# Nanobody variants against a thioredoxin domain

The surface covered by the nanobody runs from a tryptophan-bearing loop and its neighbouring prolines to an acidic helix and a stretch of accessible backbone. It belongs to a thioredoxin domain-containing protein from Coscinodiscophyceae.

Target sequence: MASVARIAMRQMSRSSTSKLASSSLTRRTMASVTLSDEDAVEKFRSLNSKSVLYFTATWCPPCKAIAPIYEKLSEDYSDVAFGKVDVDANSDSALDFEVRSVPTFVLFDGETAVHKFSGADANQLEEEIKKLIAK

Starting nanobody: QVQLVESGGGLVRTGGSLRLSCAASGSSINMSYVKWYRQAPGLQREWIATIDRSGKITYASSVEGRFTGSRENEETVYLYLNNLEPEDTAVYYCEVIDAERNLLYWGQGTQVTVSS

In silico complex, binder last:
Amino acid sequence: MASVARIAMRQMSRSSTSKLASSSLTRRTMASVTLSDEDAVEKFRSLNSKSVLYFTATWCPPCKAIAPIYEKLSEDYSDVAFGKVDVDANSDSALDFEVRSVPTFVLFDGETAVHKFSGADANQLEEEIKKLIAK
Amino acid sequence: QVQLVESGGGLVRTGGSLRLSCAASGSSINMSYVKWYRQAPGLQREWIATIDRSGKITYASSVEGRFTGSRENEETVYLYLNNLEPEDTAVYYCEVIDAERNLLYWGQGTQVTVSS
Repeated sequence: MASVARIAMRQMSRSSTSKLASSSLTRRTMASVTLSDEDAVEKFRSLNSKSVLYFTATWCPPCKAIAPIYEKLSEDYSDVAFGKVDVDANSDSALDFEVRSVPTFVLFDGETAVHKFSGADANQLEEEIKKLIAK
Repeated sequence: QVQLVESGGGLVRTGGSLRLSCAASGSSINMSYVKWYRQAPGLQREWIATIDRSGKITYASSVEGRFTGSRENEETVYLYLNNLEPEDTAVYYCEVIDAERNLLYWGQGTQVTVSS
């Protein structure tokens, strides 16, 4: 709860400092968080005990196909934080994680990357999320 | 296997010019987009220019008017750096996006050093 609220407050502060900090967790903006730079990615991983990074691009048709599934999974698996990285807007993070194709998913236990895979495989994505939760 | 090689960097005086190249080697590649970035020590990487499939070029405001990109052929692009200033000192990287295969390639970079 506290770490999710902090993420929401940070998002609201970044987009409009005049808007209310979210005091609670029903918000769609908290299901999937766009991470705009390396610092945002680092903080996201440090604030969440289990998380996923989804590397995407606007020029990527399979990314467009899996995006709604990723958002649905973010709603279904509330114990996992779901982050989204556009490889063009946040190229430093794509380089840091050696992303060579899109879509690519990286799963974290704490700050440790425990699994990385590429391709728009919704079944694999959900299976890896279940494995992550079971740890 | 595709490899990208940047070249053309070096040491020049303020006001000087350089031509950087980004060349692909290996198997056939679709250079759907070619992007230039630079990184000075201790700073984040800065986007400089994007060359699309049609040869249309977009520049960052920091270099517009001084830098000019061009597509030489299907495997090579250039970036001409003119009126260089010490603030342009950085490692320059090209990124190639193959949007048909959803692949990204990065070169190793070429050093540009501008002395006063």

All structures and binding effects here are computed, and none is measured. Numbering is sequential along each chain, with no antibody scheme. Residues belong to the binder unless marked as the target's. Each variant is made from the parent, the best design so far, and compared with it.

At the start, CDR3 residues Ile97, Ala99 and Leu104 gather around target Trp59. Lys35 forms a salt bridge with target Asp88, while framework residues Tyr37, Arg45 and Trp106 meet the acidic helix.

## 1. Asparagine 102 to tryptophan, leucine 104 to arginine

Against the parent, this variant loses heavily on predicted affinity. In the parent, Asn102 pairs its backbone with target Val102, and Leu104 lies against target Trp59, Val87, Ser101 and Val102. The variant cannot be placed reliably. A charge in that largely nonpolar patch is a plausible cause, though the bulky tryptophan may contribute. The starting design remains the parent.

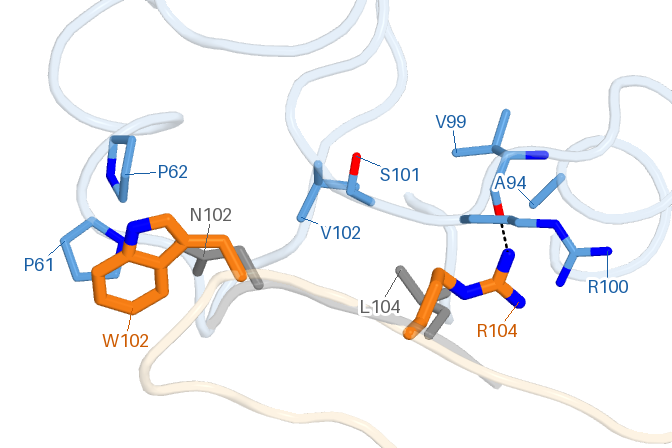
Leucine 104 to arginine and asparagine 102 to tryptophan, with old side chains gray, new ones orange, and target residues including Pro62, Arg100 and Val102 blue. Only one of the repeated predictions is pictured each time, with dashes for its possible hydrogen bonds; a bond that most other predictions lack is treated as absent in the text.

## 2. Isoleucine 97 to asparagine, asparagine 102 to tyrosine

These CDR3 mutations make predicted binding stronger. Asn97 still touches target Trp59 and adds a hydrogen bond to target Asp88, which isoleucine's side chain cannot make. Tyr102 keeps the backbone pairing and extends its packing from target Pro62 and Val102 to Trp59 and Pro61 as well. Aromatic rings sit well against prolines, so either mutation could supply the gain. Both carry forward.

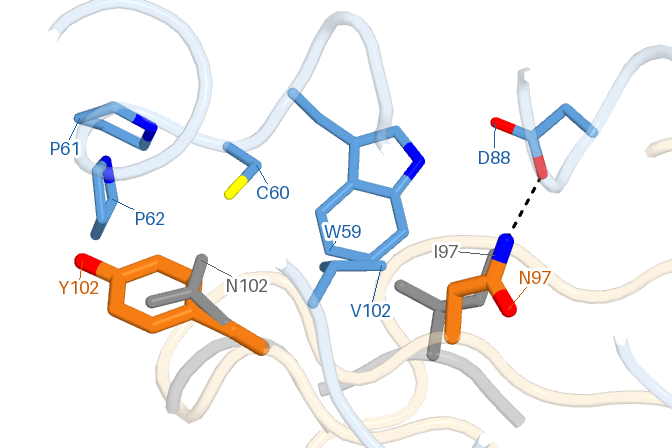
Asparagine 102 to tyrosine and isoleucine 97 to asparagine, with target Trp59, Pro61, Pro62 and Asp88.

## 3. Isoleucine 29 to valine, leucine 103 to alanine

With these mutations in place, the binder is predicted to hold the target more tightly. Position 29 in CDR1 has no lasting contact before or after. Leu103 rests on target Ser101, whereas alanine only grazes target Arg100 and Ser101.

Elsewhere, Tyr33 leaves target Trp59 to pack against target Asp88 and hydrogen-bond to its backbone. Lys35 trades its salt bridge for a hydrogen bond to target Ser91, and Asn97 comes off target Trp59. Smaller side chains may let the interface settle differently, but neither mutation is tested alone. This variant becomes the parent.

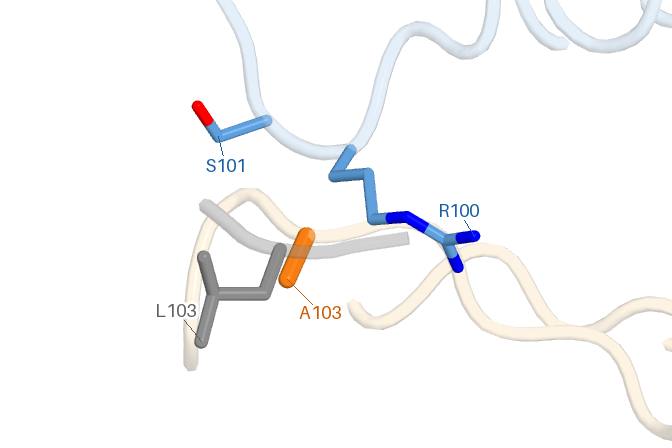
Leucine 103 to alanine, beside target Arg100 and Ser101.

## 4. Tyrosine 33 to isoleucine, arginine 53 to asparagine

This pair is expected to impair binding. Isoleucine lacks the hydroxyl of Tyr33 and only brushes target Trp59 and Asp88. Arg53 in CDR2 lies against that tryptophan and forms a salt bridge with the aspartate, while the shorter, neutral asparagine does neither. The Lys35 salt bridge returns but apparently cannot compensate. The parent stays.

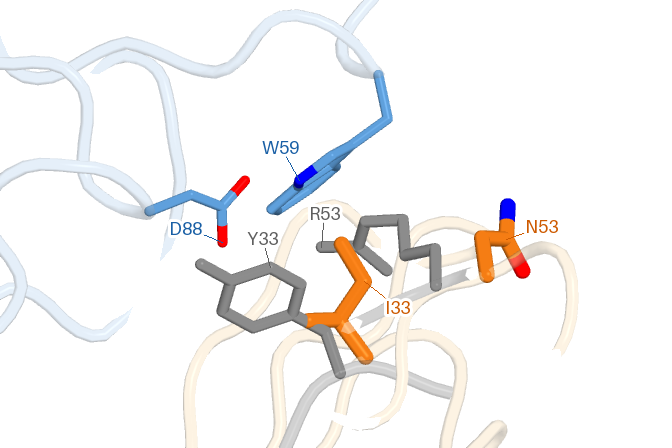
Tyrosine 33 to isoleucine and arginine 53 to asparagine, with target Trp59 and Asp88.

## 5. Serine 28 to threonine, alanine 99 to valine

Compared with the parent, this variant falls far behind on computed affinity. Neither residue at CDR1 position 28 engages the target. Val99 touches target Trp59 as alanine does, but the binder shifts: Tyr33 loses its bond to the target backbone and Lys35 leaves target Ser91. The branched side chain may act as a wedge. Neither mutation is kept.

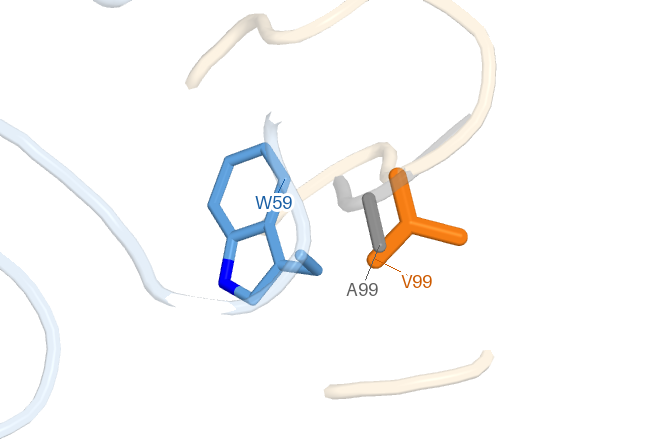
Alanine 99 to valine, beside target Trp59.

## 6. Lysine 56 to arginine, alanine 99 to valine

These mutations make modelled binding much weaker. Position 56 in CDR2 stays out of steady contact, and Val99 again meets target Trp59. Tyr33 switches its hydrogen bond from the backbone to the side chain of target Asp88, and Lys35 again leaves target Ser91. Valine, shared with variant 5, is the likelier cause. The parent is unchanged.

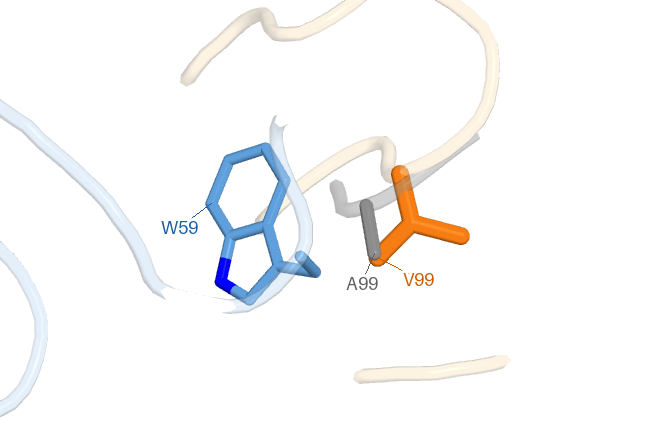
Alanine 99 to valine, with target Trp59.

## 7. Serine 28 to threonine, arginine 53 to serine

Carrying this pair, the binder is predicted to bind far more loosely. No dependable binding geometry emerges, so the new contacts are unknown. Ser28 has no stable contact to lose, which points to removal of the Arg53 charge and packing at target Asp88 and Trp59. Both mutations are dropped.

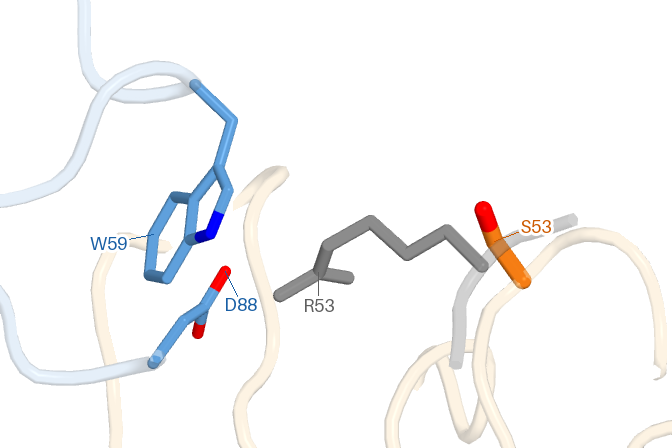
Arginine 53 to serine, overlaid on the parent's pose with target Trp59 and Asp88.

## 8. Arginine 53 to serine, alanine 99 to valine

The combination is expected to impair binding severely. Ser53 loses arginine's contacts with target Trp59 and Asp88. Val99 stays on the tryptophan, and Tyr33 and Lys35 suffer the same losses as in variant 5. Added packing by Asn97 and Tyr102 appears insufficient to offset this. The parent stands.

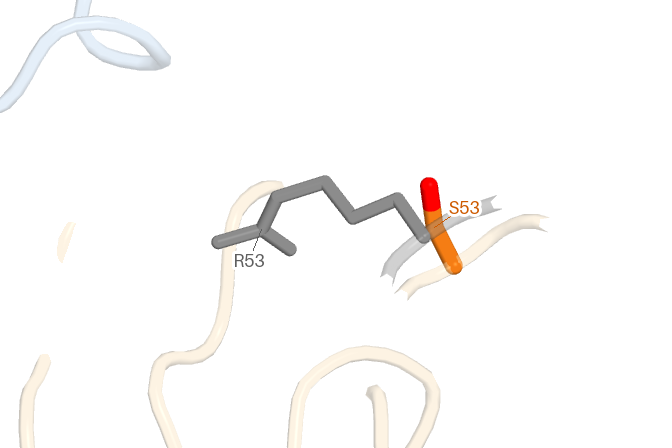
Arginine 53 to serine, with the parent overlaid on the variant's pose and no target residue near enough to draw.

## 9. Tyrosine 102 to glutamate, leucine 104 to tryptophan

Against the parent, this variant loses by a wide margin on predicted affinity. Glutamate removes the ring covering target Trp59, Pro61 and Pro62. Tryptophan may be too large for the Leu104 site against target Val87, Arg100 and Ser101. Without a trustworthy model of the complex, both explanations remain tentative. Neither mutation carries forward.

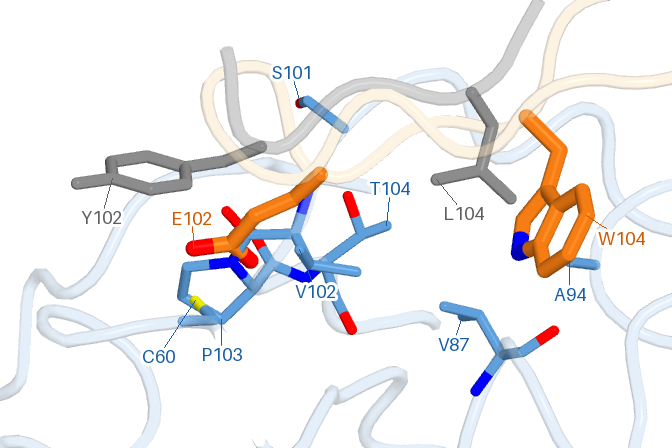
Leucine 104 to tryptophan and tyrosine 102 to glutamate, overlaid on the parent's pose near target Cys60, Val87, Ser101 and Val102.

## 10. Asparagine 97 to isoleucine, tyrosine 102 to phenylalanine

These mutations make computed binding much weaker. Ile97 gains contact with target Trp59 but gives up asparagine's hydrogen bonds to target Asp88 and the backbone of target Val87. Phe102 retains the prolines and backbone pairing but loses target Trp59. Tyr33 also leaves target Asp88. Polar groups seem to matter here, although the amide and hydroxyl are removed together. The parent stays.

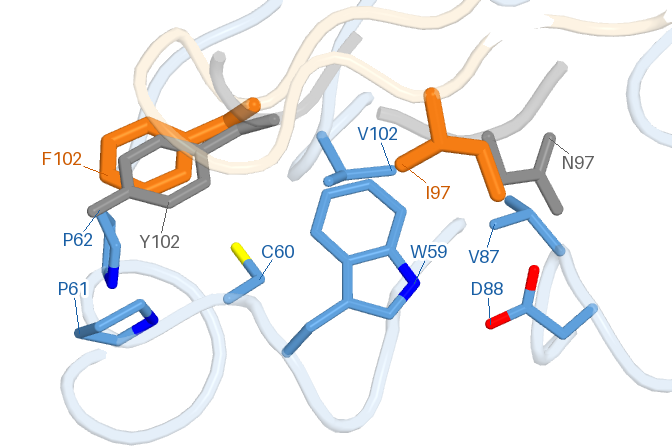
Tyrosine 102 to phenylalanine and asparagine 97 to isoleucine, with target Trp59, Pro61, Pro62, Val87 and Asp88.

## 11. Arginine 53 to lysine, tyrosine 102 to asparagine

With this pair installed, the binder is predicted to hold the target more loosely. Lys53 keeps the charge but none of arginine's steady contacts. The binder docks differently, with Asn102 pairing its backbone with target Ala120 instead of target Val102. The tyrosine ring may help fix where CDR3 lands. The variant is set aside.

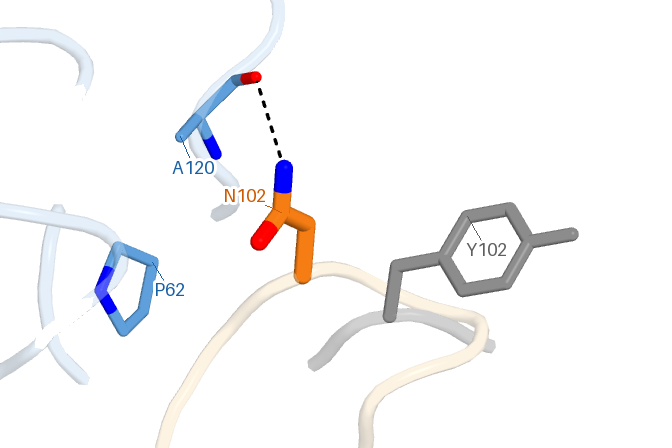
Tyrosine 102 to asparagine, with the parent overlaid on the variant's pose near target Pro62 and Ala120.

## 12. Alanine 99 to leucine, alanine 103 to glycine

These CDR3 mutations are expected to impair binding greatly. The complex is too uncertain to assign new contacts. Leucine may crowd target Trp59 where Ala99 fits, consistent with the valine variants. Ala103 has little contact to lose, but glycine could loosen the loop. Neither is retained.

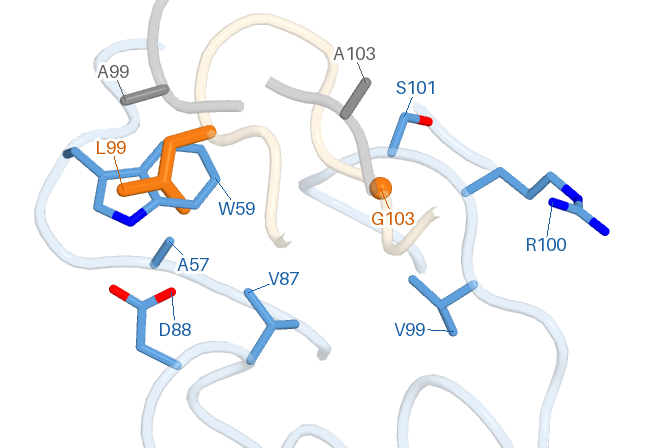
Alanine 103 to glycine and alanine 99 to leucine, overlaid on the parent's pose near target Trp59, Asp88, Arg100 and Ser101.

## 13. Serine 54 to aspartate, tyrosine 102 to asparagine

Relative to the parent, this variant loses on modelled affinity. Position 54 in CDR2 makes no persistent contact in either form. Asn102 again moves from the tyrosine's proline patch to target Ala120 in a different docking arrangement. Since Arg53 is intact this time, the case for tyrosine as an anchor grows. The parent remains.

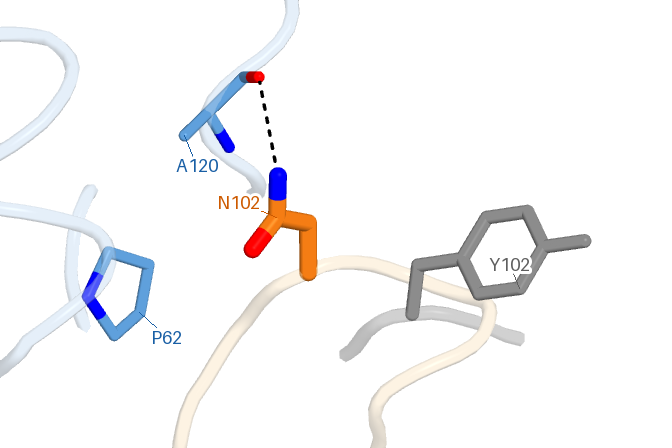
Tyrosine 102 to asparagine beside target Pro62 and Ala120, with the parent superimposed on the variant's pose.

## 14. Tyrosine 33 to arginine, tyrosine 102 to aspartate

These mutations make predicted binding far weaker. Despite its complementary charge, Arg33 does not take over tyrosine's contacts with target Asp88. Asp102 pairs with target Ala120 as the binder changes position, suggesting again that a small polar residue cannot hold the proline patch. Both are discarded.

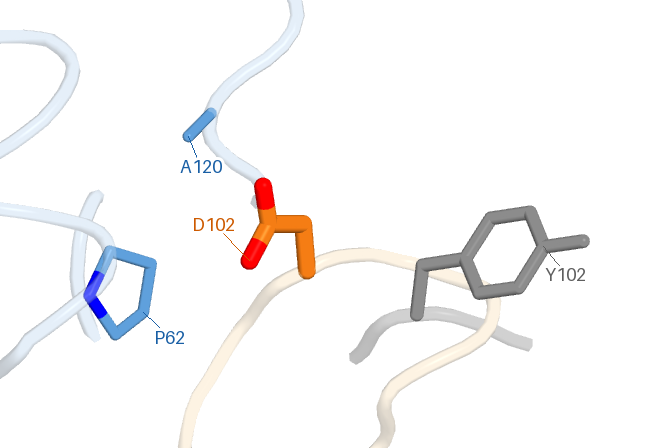
Tyrosine 102 to aspartate, with the parent overlaid on the variant's pose near target Pro62 and Ala120.

## 15. Asparagine 97 to isoleucine, alanine 99 to valine

Once these mutations are made, the binder is modelled as binding much more loosely. Both new side chains touch target Trp59, but the Asn97 hydrogen bonds disappear, and Tyr33 and Lys35 release the backbone of target Asp88. More hydrophobic bulk seems a poor exchange for that polar network. The parent is kept.

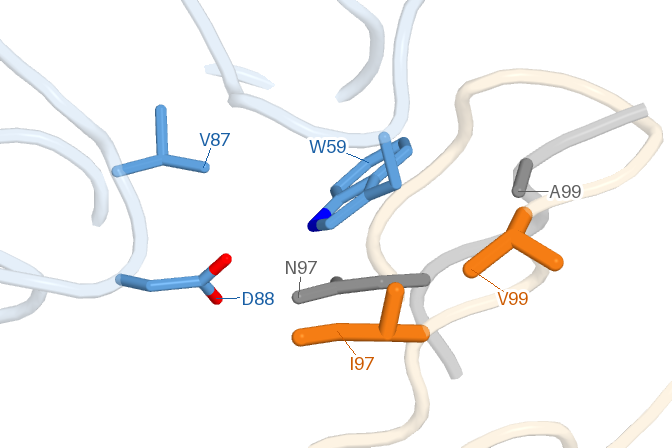
Asparagine 97 to isoleucine and alanine 99 to valine, with target Trp59, Val87 and Asp88.

## 16. Arginine 53 to leucine, leucine 104 to tryptophan

This pair is predicted to impair binding sharply. Leu53 cannot form arginine's salt bridge with target Asp88, and Trp104 may overfill the space beside target Val87, as suspected in variant 9. No reliable placement is available to check either idea. The parent stands.

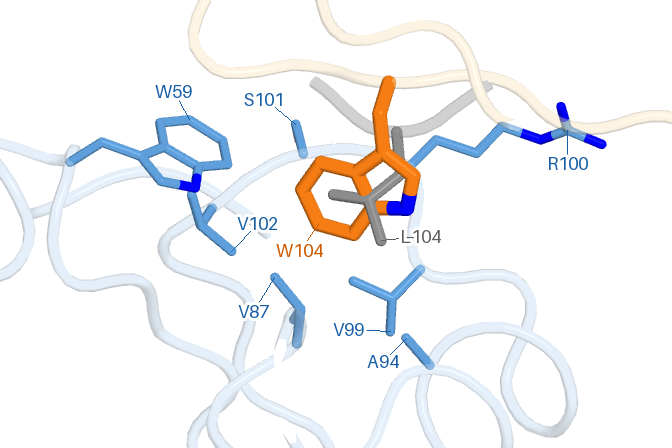
Leucine 104 to tryptophan, with target Trp59, Val87, Arg100 and Ser101.

## 17. Asparagine 97 to glycine, aspartate 98 to glutamate

Against the parent, this variant loses heavily on computed affinity. Glycine removes the amide that bonds to target Val87 and Asp88 and makes CDR3 more flexible. Asp98 only skims target Trp59, so position 97 is the stronger suspect, though the new geometry is unresolved. Neither mutation is kept.

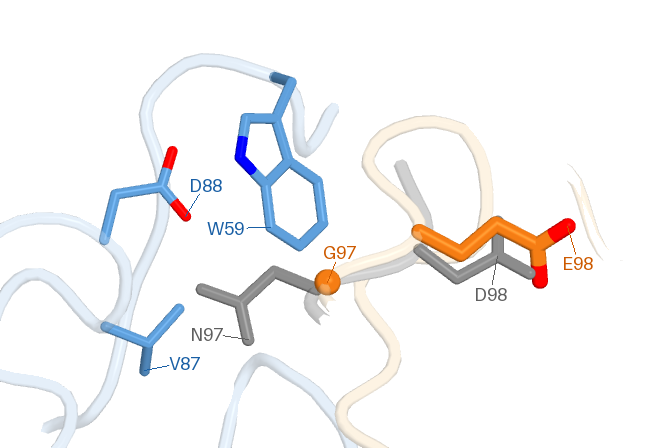
Asparagine 97 to glycine and aspartate 98 to glutamate, overlaid on the parent's pose with target Trp59, Val87 and Asp88.

## The resulting design

Variant 3 is the best overall, combining isoleucine 29 to valine, isoleucine 97 to asparagine, asparagine 102 to tyrosine and leucine 103 to alanine. Its predicted binding is far better than that of the starting design, and its interface is modelled with moderate confidence.

Final sequence: QVQLVESGGGLVRTGGSLRLSCAASGSSVNMSYVKWYRQAPGLQREWIATIDRSGKITYASSVEGRFTGSRENEETVYLYLNNLEPEDTAVYYCEVNDAERYALYWGQGTQVTVSS

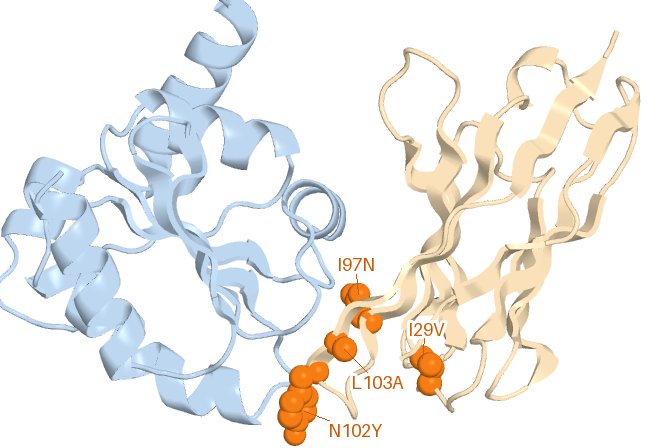
The whole complex, with the target pale blue, the binder pale orange and side chains that differ from the start as orange spheres.

## What this target wants from a binder

Around target Asp88, the predictions favor a polar network: an amide at 97, tyrosine at 33, lysine at 35 and arginine at 53. A salt bridge from Lys35 is not enough, since it reappears in several variants with weaker predicted binding.

Over target Trp59, Pro61 and Pro62, they favor tyrosine at 102, with a small alanine at 99 beside the tryptophan. Leucine suits position 104, and the backbones at 102 and 104 pair with target Val102 and Arg100, respectively. Alanine suffices at 103.

The framework covers the acidic helix, where Tyr37 bonds to target Ser91, Arg45 pairs with target Asp92 and Asp96 as well as nearby target Glu38, and Trp106 rests on target Leu95. No variant tests these positions.

The predictions argue against enlarging 99, placing arginine or tryptophan at 104, using small polar or acidic residues at 102, and replacing Tyr33, Arg53 or Asn97. Because every variant carries paired mutations, these preferences are inferences, firmest where they recur with different partners.